Student: A cysteine in a loop, just ahead of a helix, marks this site on a bacterial 4Fe-4S cluster binding protein.

The target sequence is: MNYRFVVDPSLCTGCRTCELACAFSHSKNLKPGKSRIYPLAHAKDKYVPVTCLQCNDAACVKSCFFDALKRNEDTGAIELNMDRCVKCRACVAACPFGCALIDDIHDEVVKCDLCKGDPACAHFCPTKALRYTRLPI

The starting minibinder is: NRELKREMLRLAEKLKNEEFRRMFRRQVRQIARKAEEGLISEEQVRKQFRPLKELFERIDKAQ

Folding the sequences together gives this model.
Amino acid sequence: MNYRFVVDPSLCTGCRTCELACAFSHSKNLKPGKSRIYPLAHAKDKYVPVTCLQCNDAACVKSCFFDALKRNEDTGAIELNMDRCVKCRACVAACPFGCALIDDIHDEVVKCDLCKGDPACAHFCPTKALRYTRLPI
Amino acid sequence: NRELKREMLRLAEKLKNEEFRRMFRRQVRQIARKAEEGLISEEQVRKQFRPLKELFERIDKAQ
């Protein structure tokens, strides 16, 4: 697996287009999904986009007793299988970064799945602070 | 870029879902506010509205 989601906070303007793109990409019946990404303000006009790190040794995977979380080796994303998920929220509690979330509108546990290899948030980022790219060697 | 702001707000009114409409308007008004405050140039305004307009087109096609 050679593709990684890269965040460059120095290019982020806090425009929040990524939130809208993510909400649309995960919509059901045209109701927006819970955004899995948000720019966090940490100083005046300084932002860090916060999203799942797709950890190599993922706490969310370790916490799941139902084998609902599995890495897609083609994209690098840890994906949640809704057919196996029993909504116990163990992964929400286990993630040290708060990137496993609850979507109250759709009554689901959710996390970033990199849009199955085509991240909408990166596509619509006007400054390319968000990129999905092949890492060198 | 008063003209671009008005165009983008008009597009927002075409969105059938209230939550998407509200989110889209918020983004348009935020970009316009930064331009009015001199925080971004006219070129930067166009650069930020383009991906937002493309996103509108995708939502509109889905509805």

How do they meet?

Tutor: Every structure and outcome here is a computed prediction, with no experiment behind it. The binder's second helix runs along the target loop around that cysteine, Cys15, and across target Leu20. Its third helix covers target Phe24, Phe124 and Pro126. Each variant is compared with the incumbent, the best design so far.

Student: What does binder Ile59 to Tyr do?

Tutor: The predicted effect is negative. This third-helix position still touches target Phe24 and now hydrogen bonds to the Leu30 backbone. However, binder Arg58 and Ala62 lose target Phe24, and binder Phe20 loses target Leu20, so the larger ring may displace its neighbours.

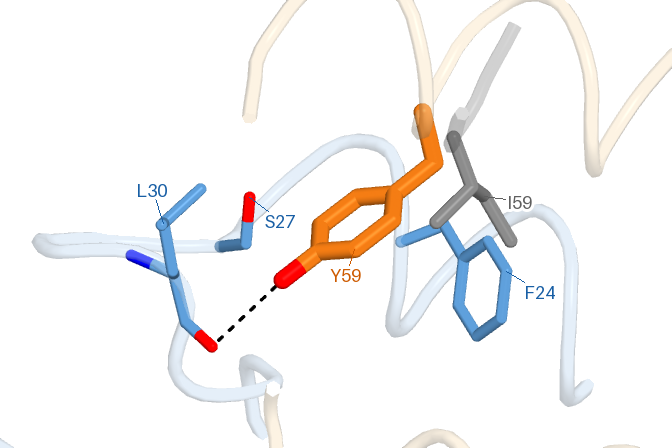
Ile59 to Tyr, with the old side chain gray, the new one orange, and target Phe24, Ser27 and Leu30 blue. Only one of the repeated predictions is pictured each time, with dashes for its possible hydrogen bonds; the discussion ignores those that don't recur across predictions.

Student: And binder Lys34 to Arg with Leu52 to Phe?

Tutor: The pair is predicted to destabilize the complex. Arg34, in the second helix, keeps a hydrogen bond to the target's Thr13 backbone and adds a salt bridge to Asp45. Phe52 rests on target Leu20, which leucine only grazes. These gains don't explain the result.

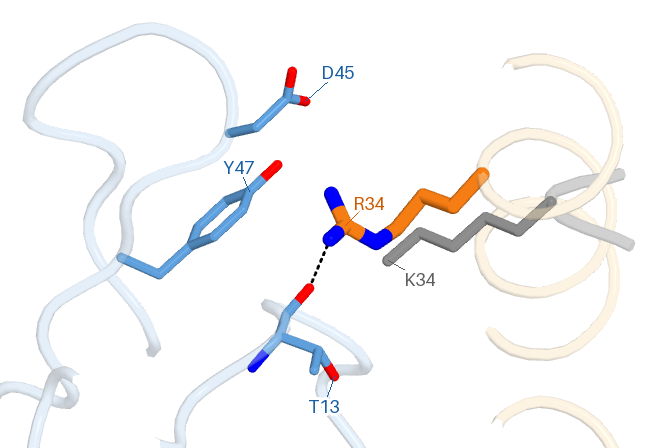
Lys34 to Arg beside target Thr13, Asp45 and Tyr47.

Student: What about Lys61 to Ala in the binder's third helix?

Tutor: The predicted effect is neutral. Neither side chain makes lasting contact with the target.

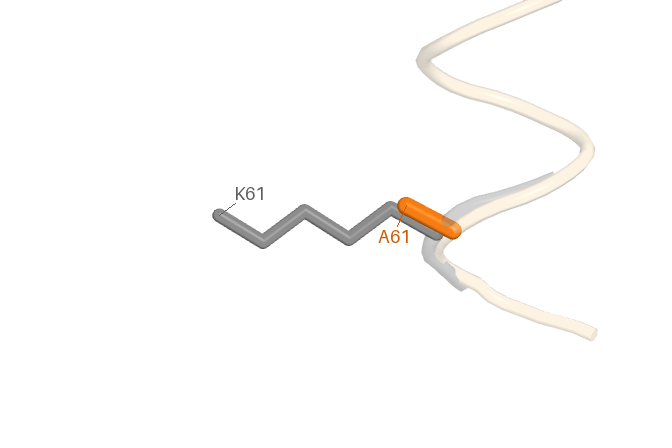
Lys61 to Ala, with no target residue near enough to draw.

Student: Suppose binder Leu55 to Asn comes with Ile59 to Trp.

Tutor: That is predicted to destabilize the complex severely, and the binder can no longer be placed reliably. Leu55 normally nestles against target Leu20, Ala21 and Phe124, and Ile59 against target Phe24. A polar amide or a bulky indole could disrupt this hydrophobic patch, but the variant doesn't separate them.

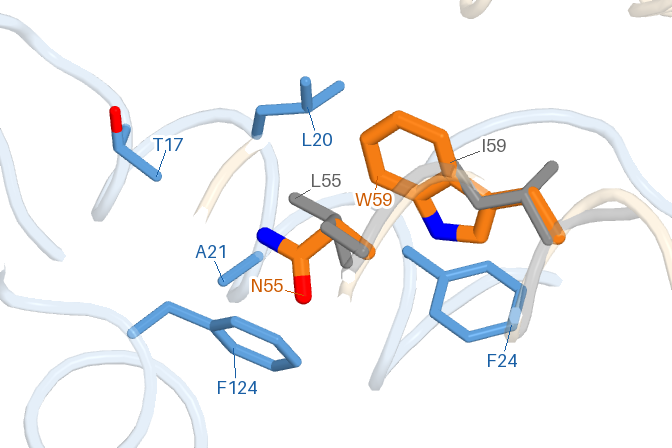
Leu55 to Asn and Ile59 to Trp, laid onto the earlier pose, near target Leu20, Ala21, Phe24 and Phe124.

Student: How about Gln48 to His with Pro51 to Ala, in the same helix?

Tutor: The predicted effect is positive, and this variant becomes the incumbent. Where Gln48 lies against target Pro126, His48 also reaches target Cys15 and hydrogen bonds to Thr13. Ala51 keeps target Pro126 but gives up Phe124, while binder Lys34 gains a hydrogen bond to target Tyr47. Histidine's flat, polar ring may suit the gap between these loops, though either mutation could contribute.

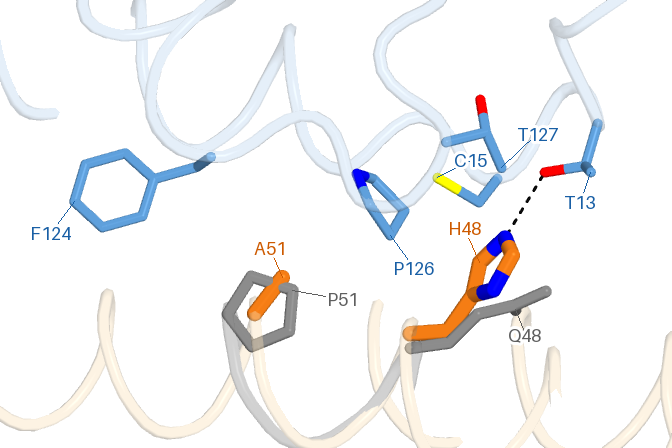
Gln48 to His and Pro51 to Ala among target Thr13, Cys15, Phe124 and Pro126.

Student: What follows from Gln27 to Leu with Lys34 to Thr, in the binder's second helix?

Tutor: Predicted stability is about unchanged. Leu27 still touches target Arg16 and Leu20 but cannot make glutamine's hydrogen bonds to Cys15 and Thr17. Thr34 lets go of target Thr13, Gly14 and Tyr47. Those polar contacts seem dispensable.

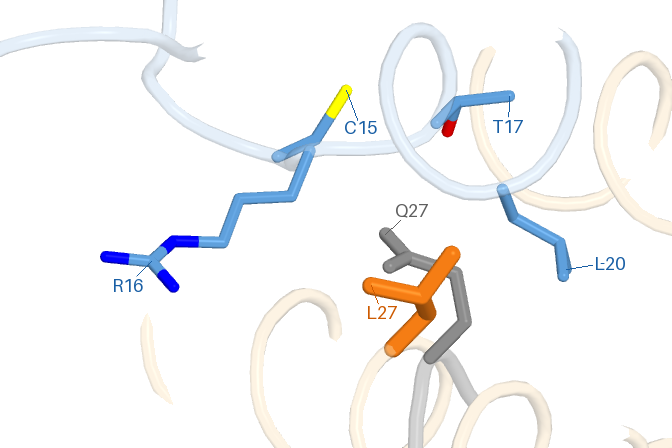
Gln27 to Leu beside target Cys15, Arg16, Thr17 and Leu20.

Student: And Asn17 to Glu, in a binder loop?

Tutor: Its predicted effect is neutral. A hydrogen bond to the target's Leu30 backbone gives way to a salt bridge with Lys31, apparently an even trade.

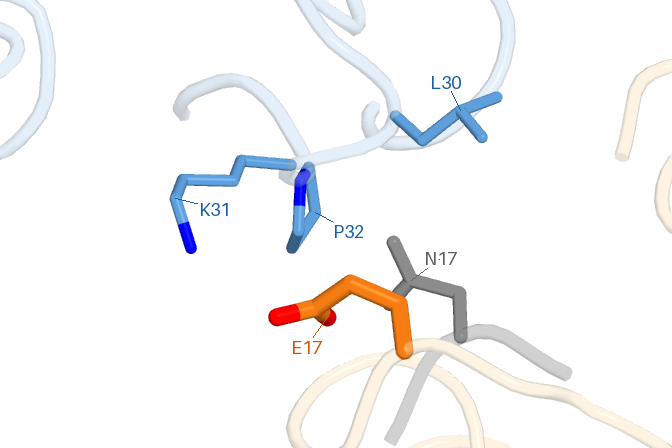
Asn17 to Glu near target Leu30, Lys31 and Pro32.

Student: What about binder Asn17 to Phe with Gln44 to Thr?

Tutor: Together they are predicted to destabilize the complex. Phe17 leans on target Leu30 but loses the hydrogen bond, while position 44 has no persistent target contact either way. A polar residue may suit position 17 better, although Thr44 could also be responsible.

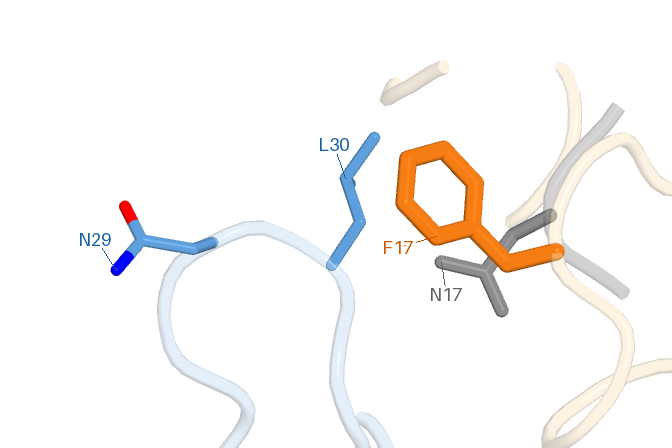
Asn17 to Phe beside target Asn29 and Leu30.

Student: What does binder Lys34 to Arg do alone?

Tutor: The predicted effect is neutral. Arginine preserves lysine's hydrogen bonds to target Thr13 and Tyr47 and adds packing against the tyrosine. That casts suspicion on Leu52 to Phe in the earlier pair, though the incumbent has since changed.

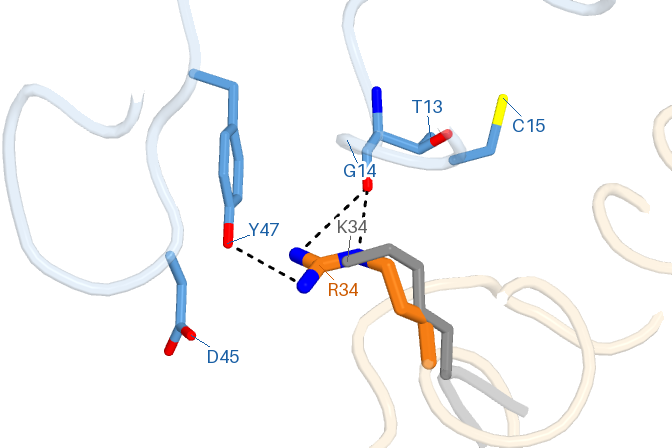
Lys34 to Arg near target Thr13, Gly14 and Tyr47.

Student: And binder Gln30 to Ile with Lys34 to Phe?

Tutor: They are predicted neither to stabilize nor to destabilize the complex. Ile30 settles against target Cys15, which glutamine only brushes, and Phe34 covers target Thr13, Gly14 and Cys15. The added packing may offset lysine's lost hydrogen bonds.

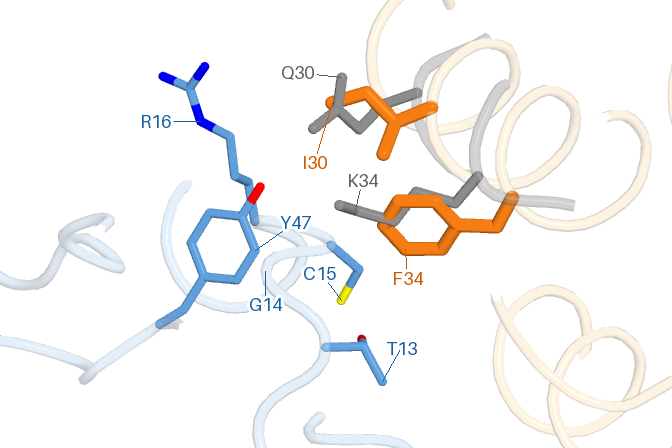
Gln30 to Ile and Lys34 to Phe by target Thr13, Gly14, Cys15 and Tyr47.

Student: How does binder Gln27 to Met with His48 to Gln fare?

Tutor: The predicted effect is strongly negative. Met27 retains the packing against target Arg16, Thr17 and Leu20 without the hydrogen bonds. Gln48 still bonds to target Thr13 but no longer packs against it, and binder Ala51 loses target Pro126. This variant alone can't apportion the damage.

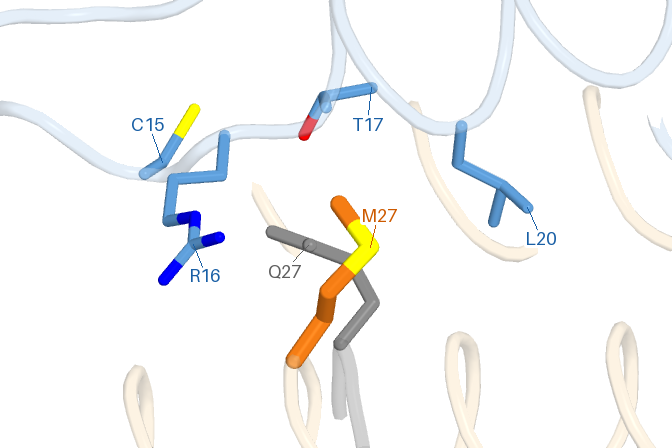
Gln27 to Met among target Cys15, Arg16, Thr17 and Leu20.

Student: What about binder Phe20 to Leu with Lys47 to Leu?

Tutor: Little change is predicted. In the second helix, leucine keeps target Phe24 and Pro32 while losing Ser27, so a smaller hydrophobic side chain seems sufficient. Position 47 only skims target Pro126 in either form.

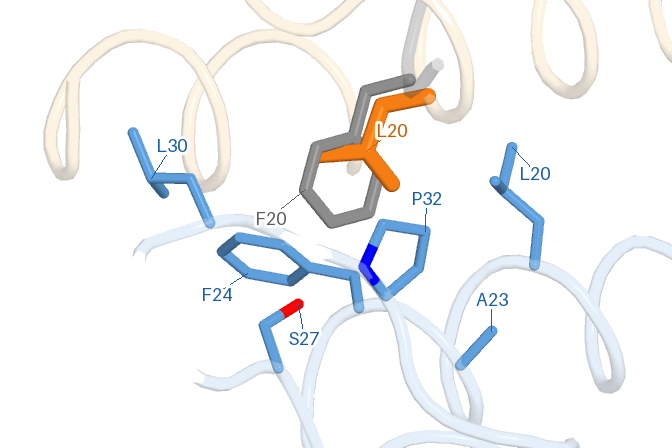
Phe20 to Leu near target Phe24, Ser27 and Pro32.

Student: And Leu39 to Tyr, in the loop before the binder's third helix?

Tutor: The effect is predicted to be neutral. Tyrosine stays against target Asp45 and also reaches Lys44, with no evident benefit.

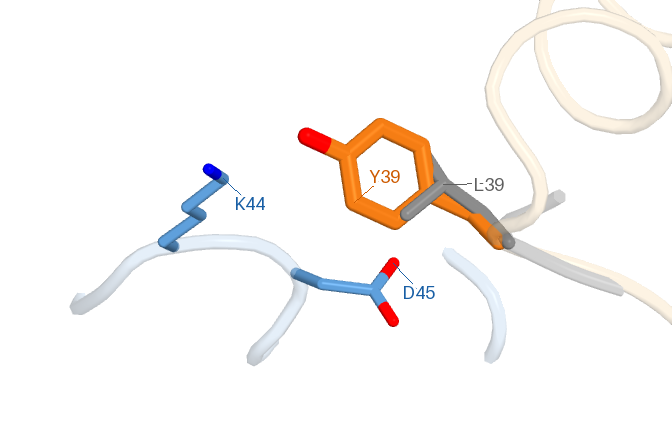
Leu39 to Tyr beside target Lys44 and Asp45.

Student: Suppose binder Lys34 to Arg accompanies His48 to Gln.

Tutor: This is predicted to destabilize the complex greatly. Arg34 keeps the hydrogen bonds to target Thr13 and Tyr47, while Gln48 again bonds to Thr13 without packing against it. Since Arg34 alone is neutral on this incumbent, losing histidine is the likely cause. Its ring appears to offer a fit that a flexible amide can't match.

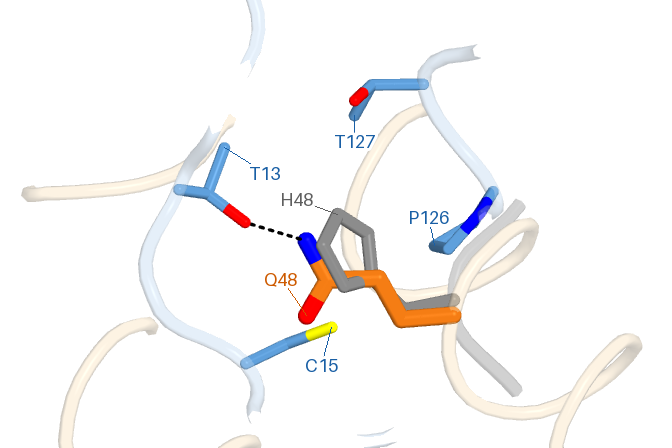
His48 to Gln among target Thr13, Cys15, Pro126 and Thr127.

Student: What does binder Gln27 to Thr do?

Tutor: It is predicted to stabilize the complex and joins His48 and Ala51 in the incumbent. Threonine touches only target Thr17, giving up glutamine's hydrogen bonds and wider reach. Meanwhile binder Met23 trades target Pro32 for Ala23, and binder Arg26 comes against target Arg16 despite their like charges. A shorter side chain may let the helix seat better.

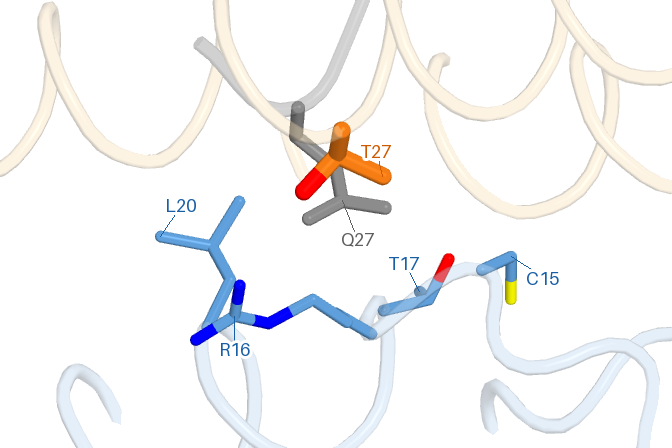
Gln27 to Thr near target Cys15, Arg16, Thr17 and Leu20.

Student: How about Ile40 to Ser, in the binder loop?

Tutor: The predicted effect is neutral, so isoleucine stays. Serine loses target Thr13, and binder Lys34 loses its packing there and its bond to target Tyr47, while binder Lys47 gains target Pro126. This edge of the interface seems forgiving.

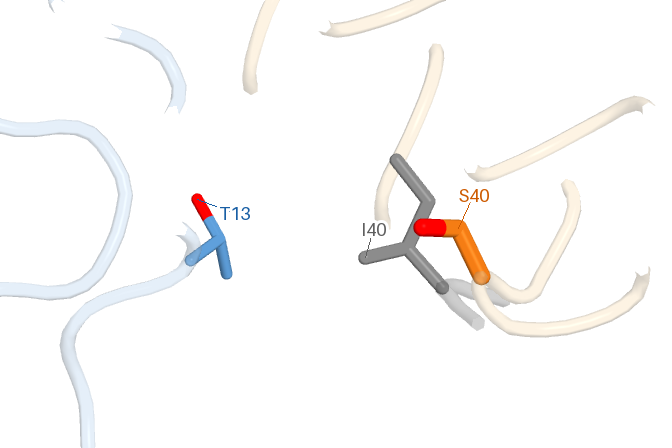
Ile40 to Ser beside target Thr13.

Student: And binder Thr27 to Ser with Lys34 to Arg?

Tutor: Predicted stability matches the incumbent's closely. Ser27 exchanges packing against target Thr17 for a hydrogen bond to the Cys15 backbone. Arg34 holds target Thr13, and binder Gln30 takes over contact with target Gly14 and Tyr47. This fits the idea that a small side chain suits position 27.

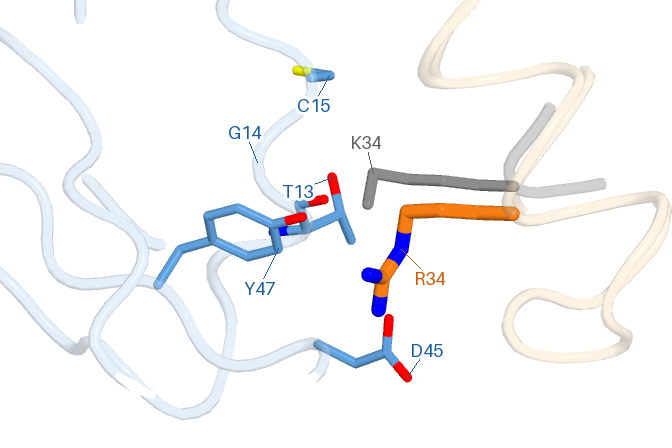
Lys34 to Arg by target Thr13, Gly14, Cys15 and Tyr47.

Student: What about the binder's own Phe24 to Ser, with Arg58 to Phe?

Tutor: Here the predicted effect is negative. Serine scarcely reaches target Leu20, where the ring had rested. Phe58 keeps target Phe24 and Phe124 but lacks arginine's hydrogen bond to His123. Either loss could matter.

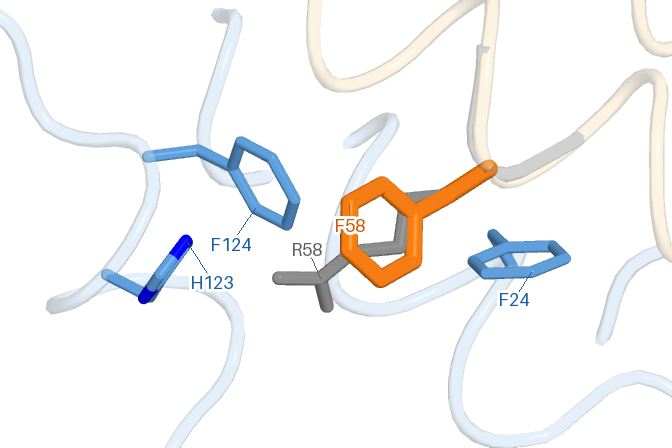
Arg58 to Phe near target Phe24, His123 and Phe124.

Student: Which design comes out best?

Tutor: The one carrying Gln27 to Thr, Gln48 to His and Pro51 to Ala. It is predicted to form a far more stable complex than the starting design, with a confidently modelled interface.

Its sequence is: NRELKREMLRLAEKLKNEEFRRMFRRTVRQIARKAEEGLISEEQVRKHFRALKELFERIDKAQ

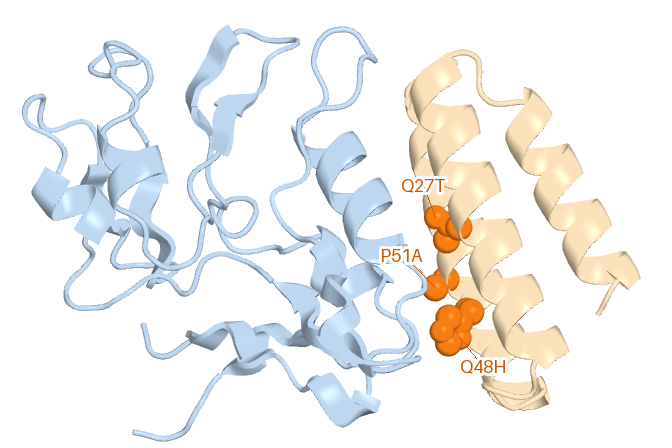
The final complex, with the target pale blue, the binder pale orange, and side chains that differ from the start as orange spheres.

Student: So what does this target want from a binder?

Tutor: The predictions favor histidine at binder position 48, between target Thr13, Cys15 and Pro126, and a small hydroxyl-bearing residue at 27, beside target Thr17. They also favor keeping binder positions 20, 24, 55 and 59 hydrophobic over target Leu20, Phe24 and Phe124, with Arg58 bonding to target His123, although much of that evidence comes from paired mutations. Binder position 17 accepts asparagine or glutamate, and 34, 39, 40 and 61 tolerate change.

They argue against glutamine at 48 and tyrosine at 59. Less certainly, they disfavor tryptophan at 59, phenylalanine at 17, 52 or 58, and small polar residues at 24 or 55. Extra contacts alone don't assure better predicted binding here, where fit appears to matter more than reach.